Shaping a nanobody against Elongin-B

A leucine in a loop of Elongin-B marks the site addressed here, with a hydrophobic patch and acidic glutamates nearby. The binder is a nanobody, numbered sequentially along its chain rather than by an antibody scheme. Nothing here is measured: every structure and outcome is a computed prediction.

Target sequence: MDVFLMIRRKKLTIFTDAKDTTTVLELKKMIEGILKVPPASQMLFNKDSQLMEDETTLAEYGLTSATAKAQCPAPIGLALRKDNGEFEALDLTPYSSPPDLPDVMKSQETNGQEQMDQH

Starting nanobody: QVQLVESGGGSVQAGGSLRLSCAASGNVSSIKMVGWFRQAPGKEREGVAALLRKVGYTYYADSVKGRFTVSLDNAKNTVYLQMNSLKPEDTALYYCAAGRIAYLEGILRESRYDYWGQGTQVTVSA

This is the structural model for those sequences.
């Protein structure tokens, strides 16, 4: 069953589809193809702020064709590991937060549309 | 069911170090995150440090950042809190806690944790 996802990191948004049987690790590999960041340097978390584990399927996190629709994709948060080996500070409230972060990941930002910043 | 037993508490002078240990037993495979909390006399219990088991993400209260380090030995099912540069305000009863769900938001919130130890006393004299 197809599921539709909205992967967010600060101002970055990636829209993609997967299967409800897709593992979190497989999703991280798709993100690696886009952002050139290995899965070990990624944390994914769901709308409830739960860490999504590599061997677990999207369906096990309640992501189904009924909850992750093309017209209403399910949000998934993304945090990346910094050069010092620690994960970056989490921005769990990006659309109610202060101004933009530095453009370190500028080439991966595809979101300039105001509708994509709504909750 | 998970049981947590803290040890390593004691008295030290300001500037000293202690390492707390927390041995986990029972259904330890269910543990997704671990945390250390403390309660000083007359104060509410507060989160000190936490670690998400699978990814090694760590988080610290501002008051201990740079001085305390949380770590986990999976082979021994033991959580450690290395406390350096201790101050009199670090005096408290220290609790180990474990959660079955790895939460990123509110990681130092007591309500995120399912299992608790009985505590070990740390006393820091001036």
């Amino acid at each position: 069953m197809d599921v539709f996802l909205m992967i967010r990191r600060k101002k970055l948004t990636i829209f993609t589809d997967a299967k409800d049987t897709t593992t979190v690790l497989e999703l991280k590999k798709m993100i690696e193809g886009i952002l050139k960041v290995p899965p070990a340097s990624q944390m994914l978390f769901n709308k409830d702020s739960q860490l999504m584990e590599d061997e677990t399927t999207l369906a096990e996190y309640g992501l189904t064709s009924a909850t992750a629709k093309a017209q209403c994709p399910a949000p998934i948060g993304l945090a990346l590991r910094k050069d010092n080996g620690e994960f970056e500070a989490l921005d769990l409230t990006p659309y109610s937060s202060p101004p933009d972060l530095p453009d370190v990941m500028k080439s991966q930002e595809t979101n300039g549309q105001e509708q994509m910043d709504q909750h | 069911q998970v049981q947590l037993v803290e040890s390593g508490g004691g008295s030290v002078q300001a500037g000293g170090s202690l390492r707390l240990s927390c041995a986990a037993s029972g259904n330890v495979s269910s543990i997704k995150m671990v945390g250390w909390f403390r309660q000083a006399p007359g104060k509410e219990r507060e989160g000190v440090a936490a670690l998400l088991r699978k990814v090694g993400y760590t988080y610290y209260a501002d008051s201990v950042k740079g001085r305390f380090t949380v770590s986990l030995d999976n082979a021994k099912n033991t959580v450690y809190l290395q406390m350096n540069s201790l101050k009199p305000e670090d005096t408290a009863l220290y609790y180990c806690a474990a959660g079955r769900i790895a939460y990123l938001e509110g990681i130092l919130r007591e309500s995120r944790y399912d299992y608790w130890g009985q505590g070990t006393q740390v006393t820091v004299s001036a």

Each candidate is made from, and compared with, the best design so far, called the template.

Does Ala102Arg, in CDR3, enhance predicted binding to the target? No, it greatly reduces predicted binding. The alanine rests against target Leu51, and their backbones share a hydrogen bond. With arginine, no reliable complex emerges, perhaps because a long, charged side chain cannot fit where the backbones come so close.

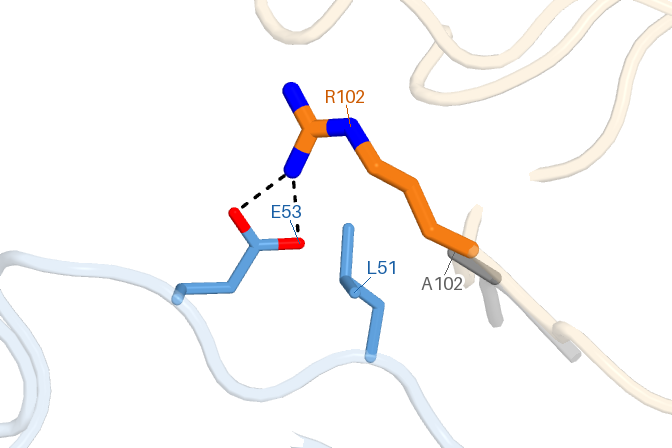
Ala102Arg beside target Leu51 and Glu53, with the old side chain gray, the new one orange and target residues blue. These views use one predicted model apiece and draw its polar contacts as dashes; a bond that most other predictions lack is treated as absent in the text.

Would one expect weaker binding from Met33Ile in CDR1 with Tyr103Thr in CDR3 in the modelled complex? No, better binding is predicted, and both changes enter the template. Binder position 33 has no lasting target contact before or after. At 103, tyrosine lies against target Gln50, whereas the smaller threonine meets Ser49. Either change could be responsible.

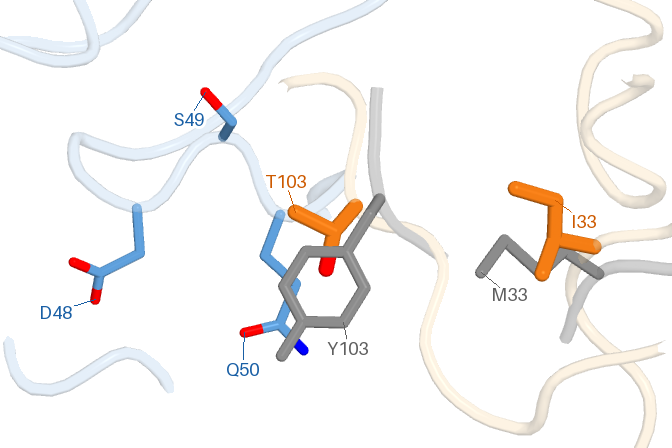
Tyr103Thr and Met33Ile, with target Asp48, Ser49 and Gln50.

Do Ile33Arg and Thr103Tyr make the association less stable? Yes, the modelled association becomes less stable. The tyrosine only grazes target Asp48 and Ser49, giving up threonine's closer contact with Ser49. Binder Arg33, like the isoleucine, has no steady partner on the target, so any harm it does is probably indirect.

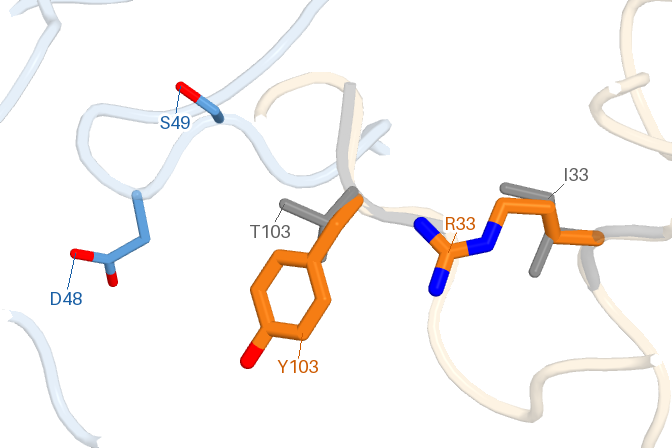
Thr103Tyr and Ile33Arg, with target Asp48 and Ser49.

Is a candidate with Ile101Val and Leu104Ile, both in CDR3, worth synthesizing on the strength of its predicted binding? No, it is expected to bind worse. Valine keeps the contact with target Gln50. Binder Ile104 retains the backbone bond to target Ser49 and the contacts with Phe45 and Leu90, but trades Leu92 for Met43. Branching nearer the backbone may suit this patch less well, although neither change is tested alone.

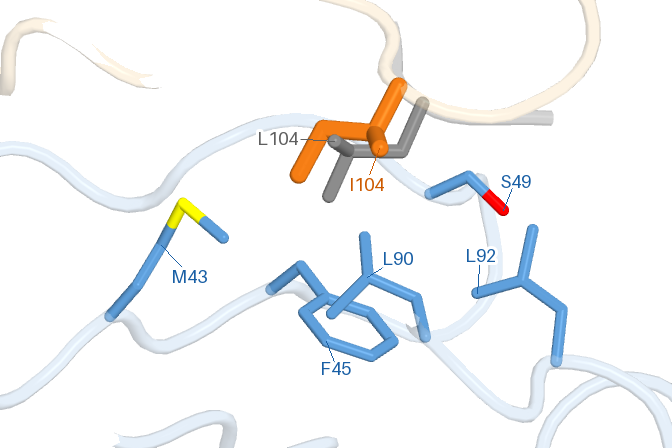
Leu104Ile among target Met43, Phe45, Ser49, Leu90 and Leu92.

Is Lys54Ser, in CDR2, expected to increase affinity? Yes, an increase is expected, and the template takes it up. Lysine's salt bridge to target Glu55 gives way to a serine hydrogen bond with target Glu53, and binder Lys32 loses its salt bridge to that same Glu53. A short, well-placed hydroxyl seems to serve this acidic edge better than a long, flexible cation.

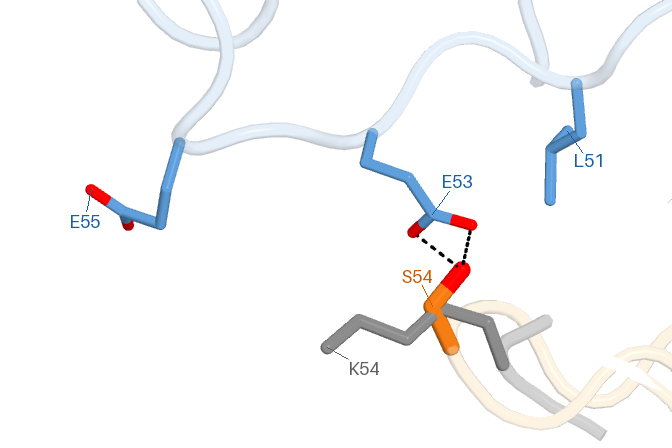
Lys54Ser near target Leu51, Glu53 and Glu55.

Does Lys32Arg in CDR1, with Glu105Leu and Ser111Glu in CDR3, enhance predicted binding? No, computed binding falls sharply. Binder position 32 still just brushes target Glu53, and 111 still has no steady contact. Leucine at 105 reaches target Leu92, but hydrogen bonds from the binder backbone at 104 and 105 to target Ser49 are lost. That is a plausible cause, though this candidate cannot separate the changes.

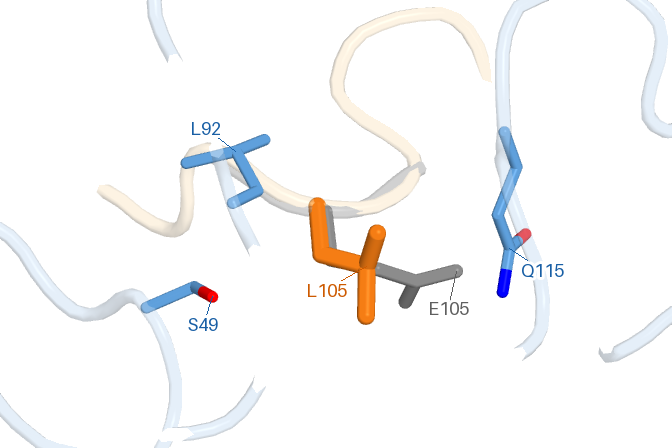
Glu105Leu with target Ser49, Leu92 and Gln115.

Would a candidate with Thr103Tyr alone be predicted to bind less well than the template? No, comparable binding is expected, and threonine stays. Contact moves from target Ser49 to Gln50, apparently an even trade. This hints that Met33Ile contributed to the earlier gain, although the template has since changed and the contacts offer no explanation.

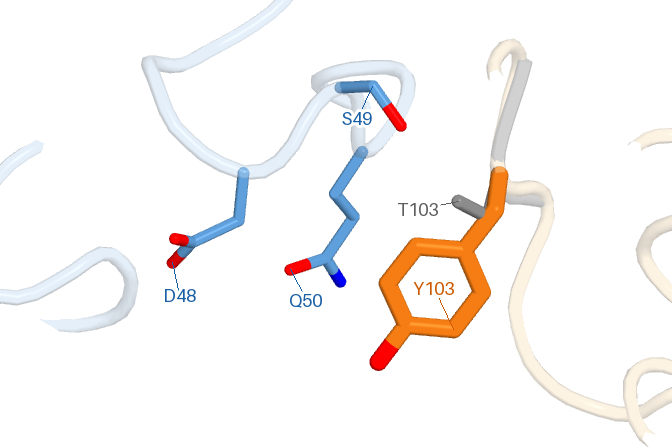
Thr103Tyr beside target Asp48, Ser49 and Gln50.

Does Lys32Arg alone make the association less stable? No, predicted stability is about the same, and lysine is kept. Both side chains are positive and only skim target Glu53, so little changes at the interface.

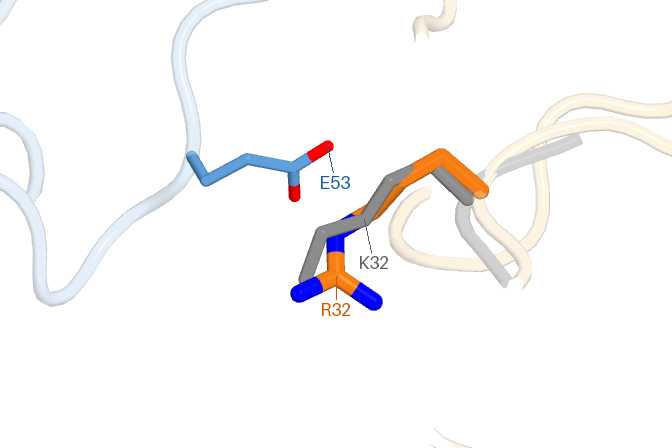
Lys32Arg near target Glu53.

Is the combination of Ser54Lys, Thr103Tyr and Ser111Glu worth making, judging by its computed binding? No, it is predicted to bind far worse. Binder Lys54 and Lys32 regain salt bridges to target Glu55 and Glu53 respectively, while the serine's hydrogen bond disappears. The tyrosine meets target Gln50, as it did harmlessly on its own. Undoing the helpful serine probably explains part of the loss, and Ser111Glu may add to it despite having no steady target contact.

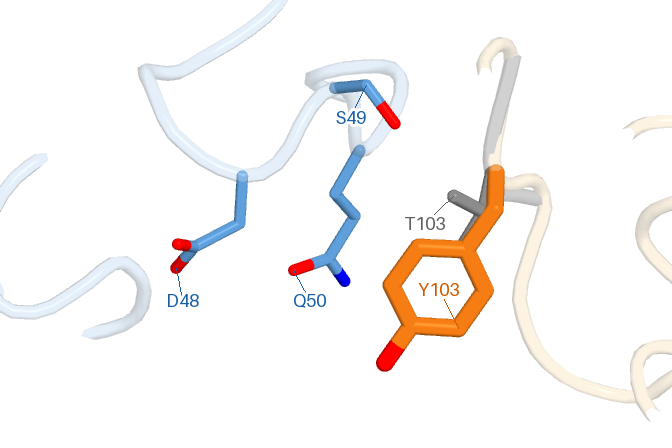
Thr103Tyr with target Asp48, Ser49 and Gln50.

Are Ser54Val, Tyr57Val and Thr103Ile expected to increase affinity? No, a large decrease is expected, and the binder cannot be placed with confidence. In the template, Tyr57 of CDR2 covers target Met43, Phe87 and Leu90, a surface valine is probably too small to span. The other changes remove the hydroxyl that bonds to target Glu53 and put a larger, nonpolar group beside target Ser49. Any of these may contribute.

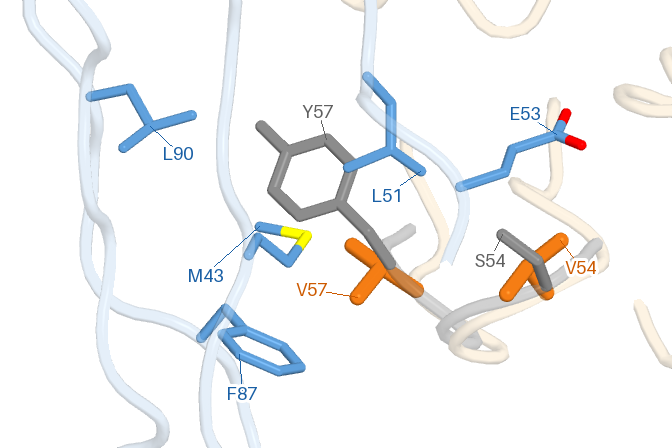
Tyr57Val and Ser54Val with target Met43, Leu51, Glu53, Phe87 and Leu90.

Do Leu52Tyr in CDR2, Ser54Asn and Thr103Ser enhance predicted binding? No, modelled binding is much reduced. The original residues touch target Leu51, Glu53 and Ser49 respectively, but the candidate yields no trustworthy arrangement to compare. A polar tyrosine hydroxyl beside the target's leucine is one suspect, and the longer side chain at binder position 54 is another.

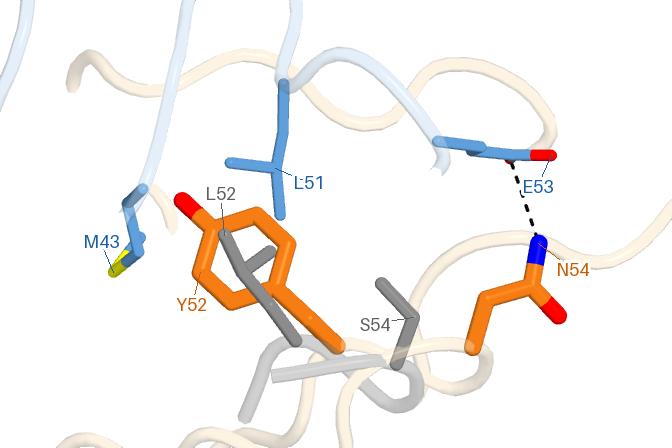
Ser54Asn and Leu52Tyr with target Met43, Leu51 and Glu53.

Would weaker binding be predicted for Ser54Thr, Tyr57Ile and Thr103Leu together? Yes, much weaker binding is predicted, with no dependable geometry for the complex. Threonine retains a hydroxyl but adds a methyl near target Glu53, and leucine adds bulk by target Ser49. Isoleucine removes the ring over target Met43, Phe87 and Leu90. Hydrophobicity alone may be insufficient at binder position 57, though the accompanying changes leave that open.

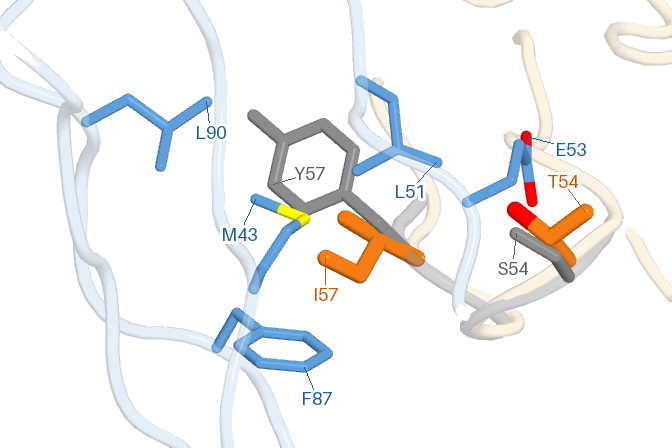
Tyr57Ile and Ser54Thr with target Met43, Leu51, Glu53, Phe87 and Leu90.

Does Glu105Leu alone make the association less stable? Yes, the computed association is far less stable. Leucine gains contact with target Leu92, but backbone hydrogen bonds from binder positions 104 and 105 to target Ser49 are lost. Binder Ser54 also releases target Glu53, and binder Ile101 leaves target Gln50. Since the glutamate bonds through its backbone, its side chain may help by favoring water, whereas leucine may pull the loop toward the hydrophobic patch.

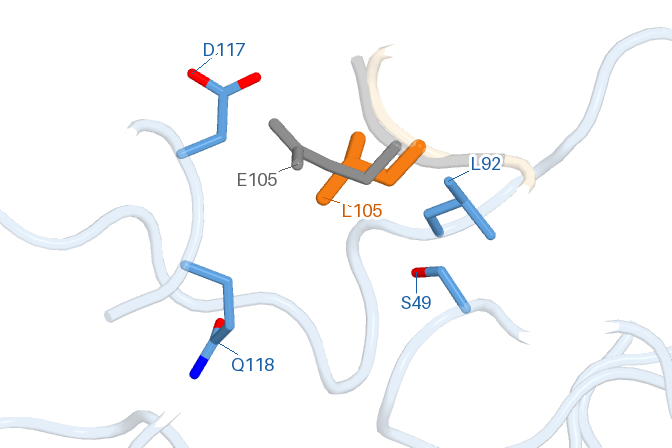
Glu105Leu with target Ser49, Leu92, Asp117 and Gln118.

Is Glu105Leu paired with Thr103Tyr worth synthesizing, going by its modelled binding? No, far worse binding is predicted. The nanobody shifts, with its Tyr103 moving from target Ser49 to Gln50 and its Leu105 settling against target Phe45, Ser49 and Leu90, bonded backbone to backbone with Ser49. Meanwhile binder Ser54 and Val55 lose hydrogen bonds to target Glu53 and Arg81, and binder Ala102 no longer presses on target Leu51. The leucine's local gains seem to cost the wider interface.

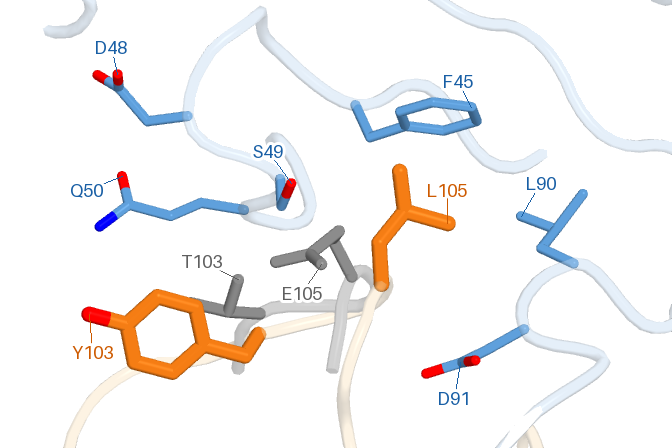
Glu105Leu and Thr103Tyr with target Phe45, Asp48, Ser49, Gln50, Leu90 and Asp91.

Is Ala102Val expected to increase affinity? No, a steep decrease is expected. Valine preserves both the backbone bond and the contact with target Leu51. Elsewhere, however, binder Val55 comes off that leucine, and hydrogen bonds from binder Ser54 to target Glu53 and from the binder's Leu104 backbone to target Ser49 break. Even modest added bulk here appears to wedge the surfaces apart.

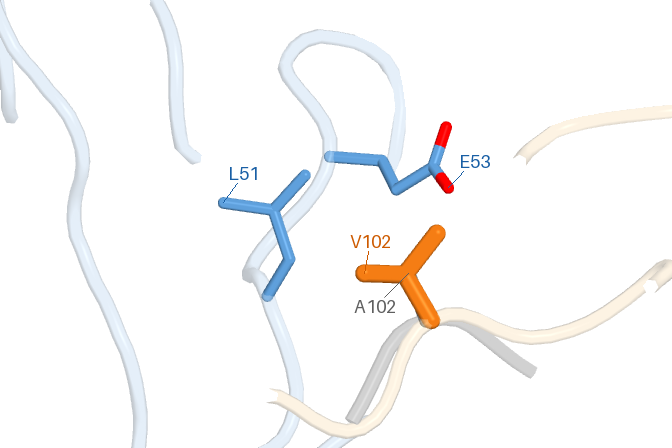
Ala102Val beside target Leu51 and Glu53.

Do Leu52Phe, Arg53Lys and Tyr57Phe, all in CDR2, enhance predicted binding? Yes, computed binding improves, and all join the template. Binder Phe52 keeps the contact with target Leu51 and also reaches Phe45. Binder Phe57 covers target Met43, Phe87 and Leu90 as tyrosine did, and binder position 53 has no steady contact in either form. Fuller nonpolar packing is a reasonable explanation, but no single change can take the credit.

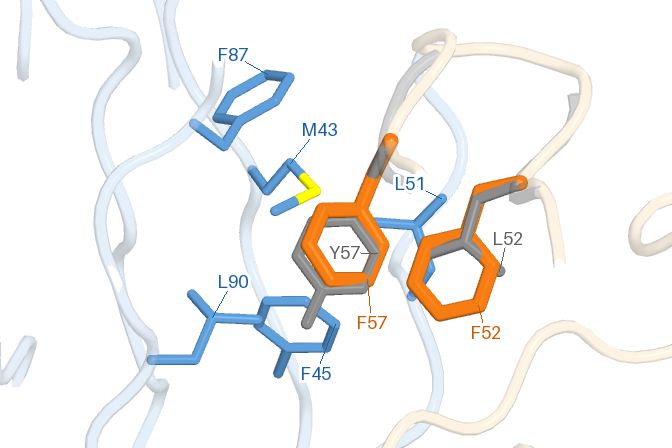
Tyr57Phe and Leu52Phe with target Met43, Phe45, Leu51, Phe87 and Leu90.

Would weaker binding be predicted for Phe52Tyr with Ser54Glu? Yes, far weaker binding is predicted, and no convincing complex forms in the model. Tyrosine adds a hydroxyl to a ring that lay against target Phe45 and Leu51, while glutamate puts a negative charge where serine bonded to target Glu53. A buried polar group, charge repulsion or both could be responsible.

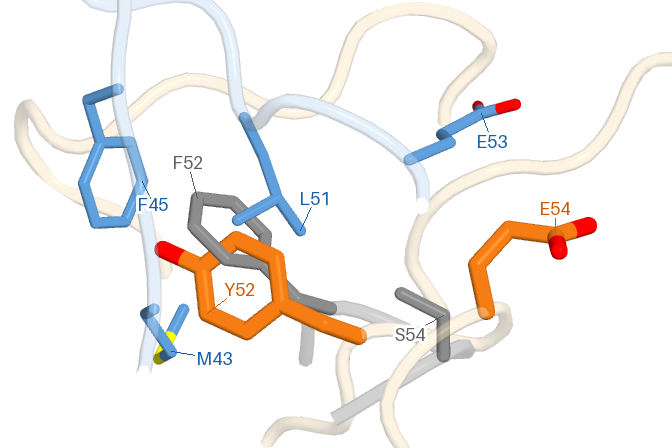
Phe52Tyr and Ser54Glu with target Met43, Phe45, Leu51 and Glu53.

The best design overall carries Met33Ile, Leu52Phe, Arg53Lys, Lys54Ser, Tyr57Phe and Tyr103Thr. Its interface is modelled with confidence, and it is predicted to bind far better than the starting nanobody.

Final sequence: QVQLVESGGGSVQAGGSLRLSCAASGNVSSIKIVGWFRQAPGKEREGVAALFKSVGFTYYADSVKGRFTVSLDNAKNTVYLQMNSLKPEDTALYYCAAGRIATLEGILRESRYDYWGQGTQVTVSA

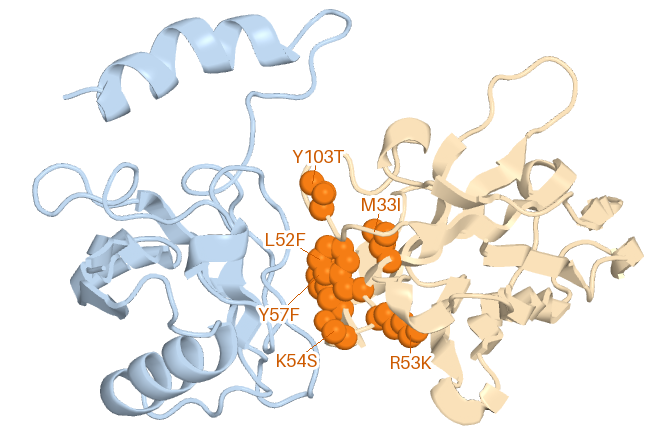
The final complex, with the target pale blue, the binder pale orange and side chains that differ from the start as orange spheres.

The predictions favor a binder whose CDR2 covers the target's hydrophobic patch. Phenylalanine at 52 meets target Phe45 and Leu51, and an aromatic ring at 57 spans target Met43, Phe87 and Leu90. Binder Val55 adds nonpolar contact and a backbone bond to target Arg81. At binder position 54, a small serine bonded to target Glu53 is preferred to a salt-bridging lysine.

In CDR3, they favor a backbone held close to target Ser49 and Leu51, with a small alanine at 102, leucine at 104 against target Phe45, Leu90 and Leu92, and glutamate kept at 105. Binder Ile101 rests on target Gln50, and position 103 accepts threonine or tyrosine. The clearest things to avoid are bulk at 102 and leucine at 105. Tyrosine at 52, larger replacements for serine at 54 and aliphatic residues at 57 also look unfavorable, though, apart from lysine at 54, that evidence comes only from combined changes.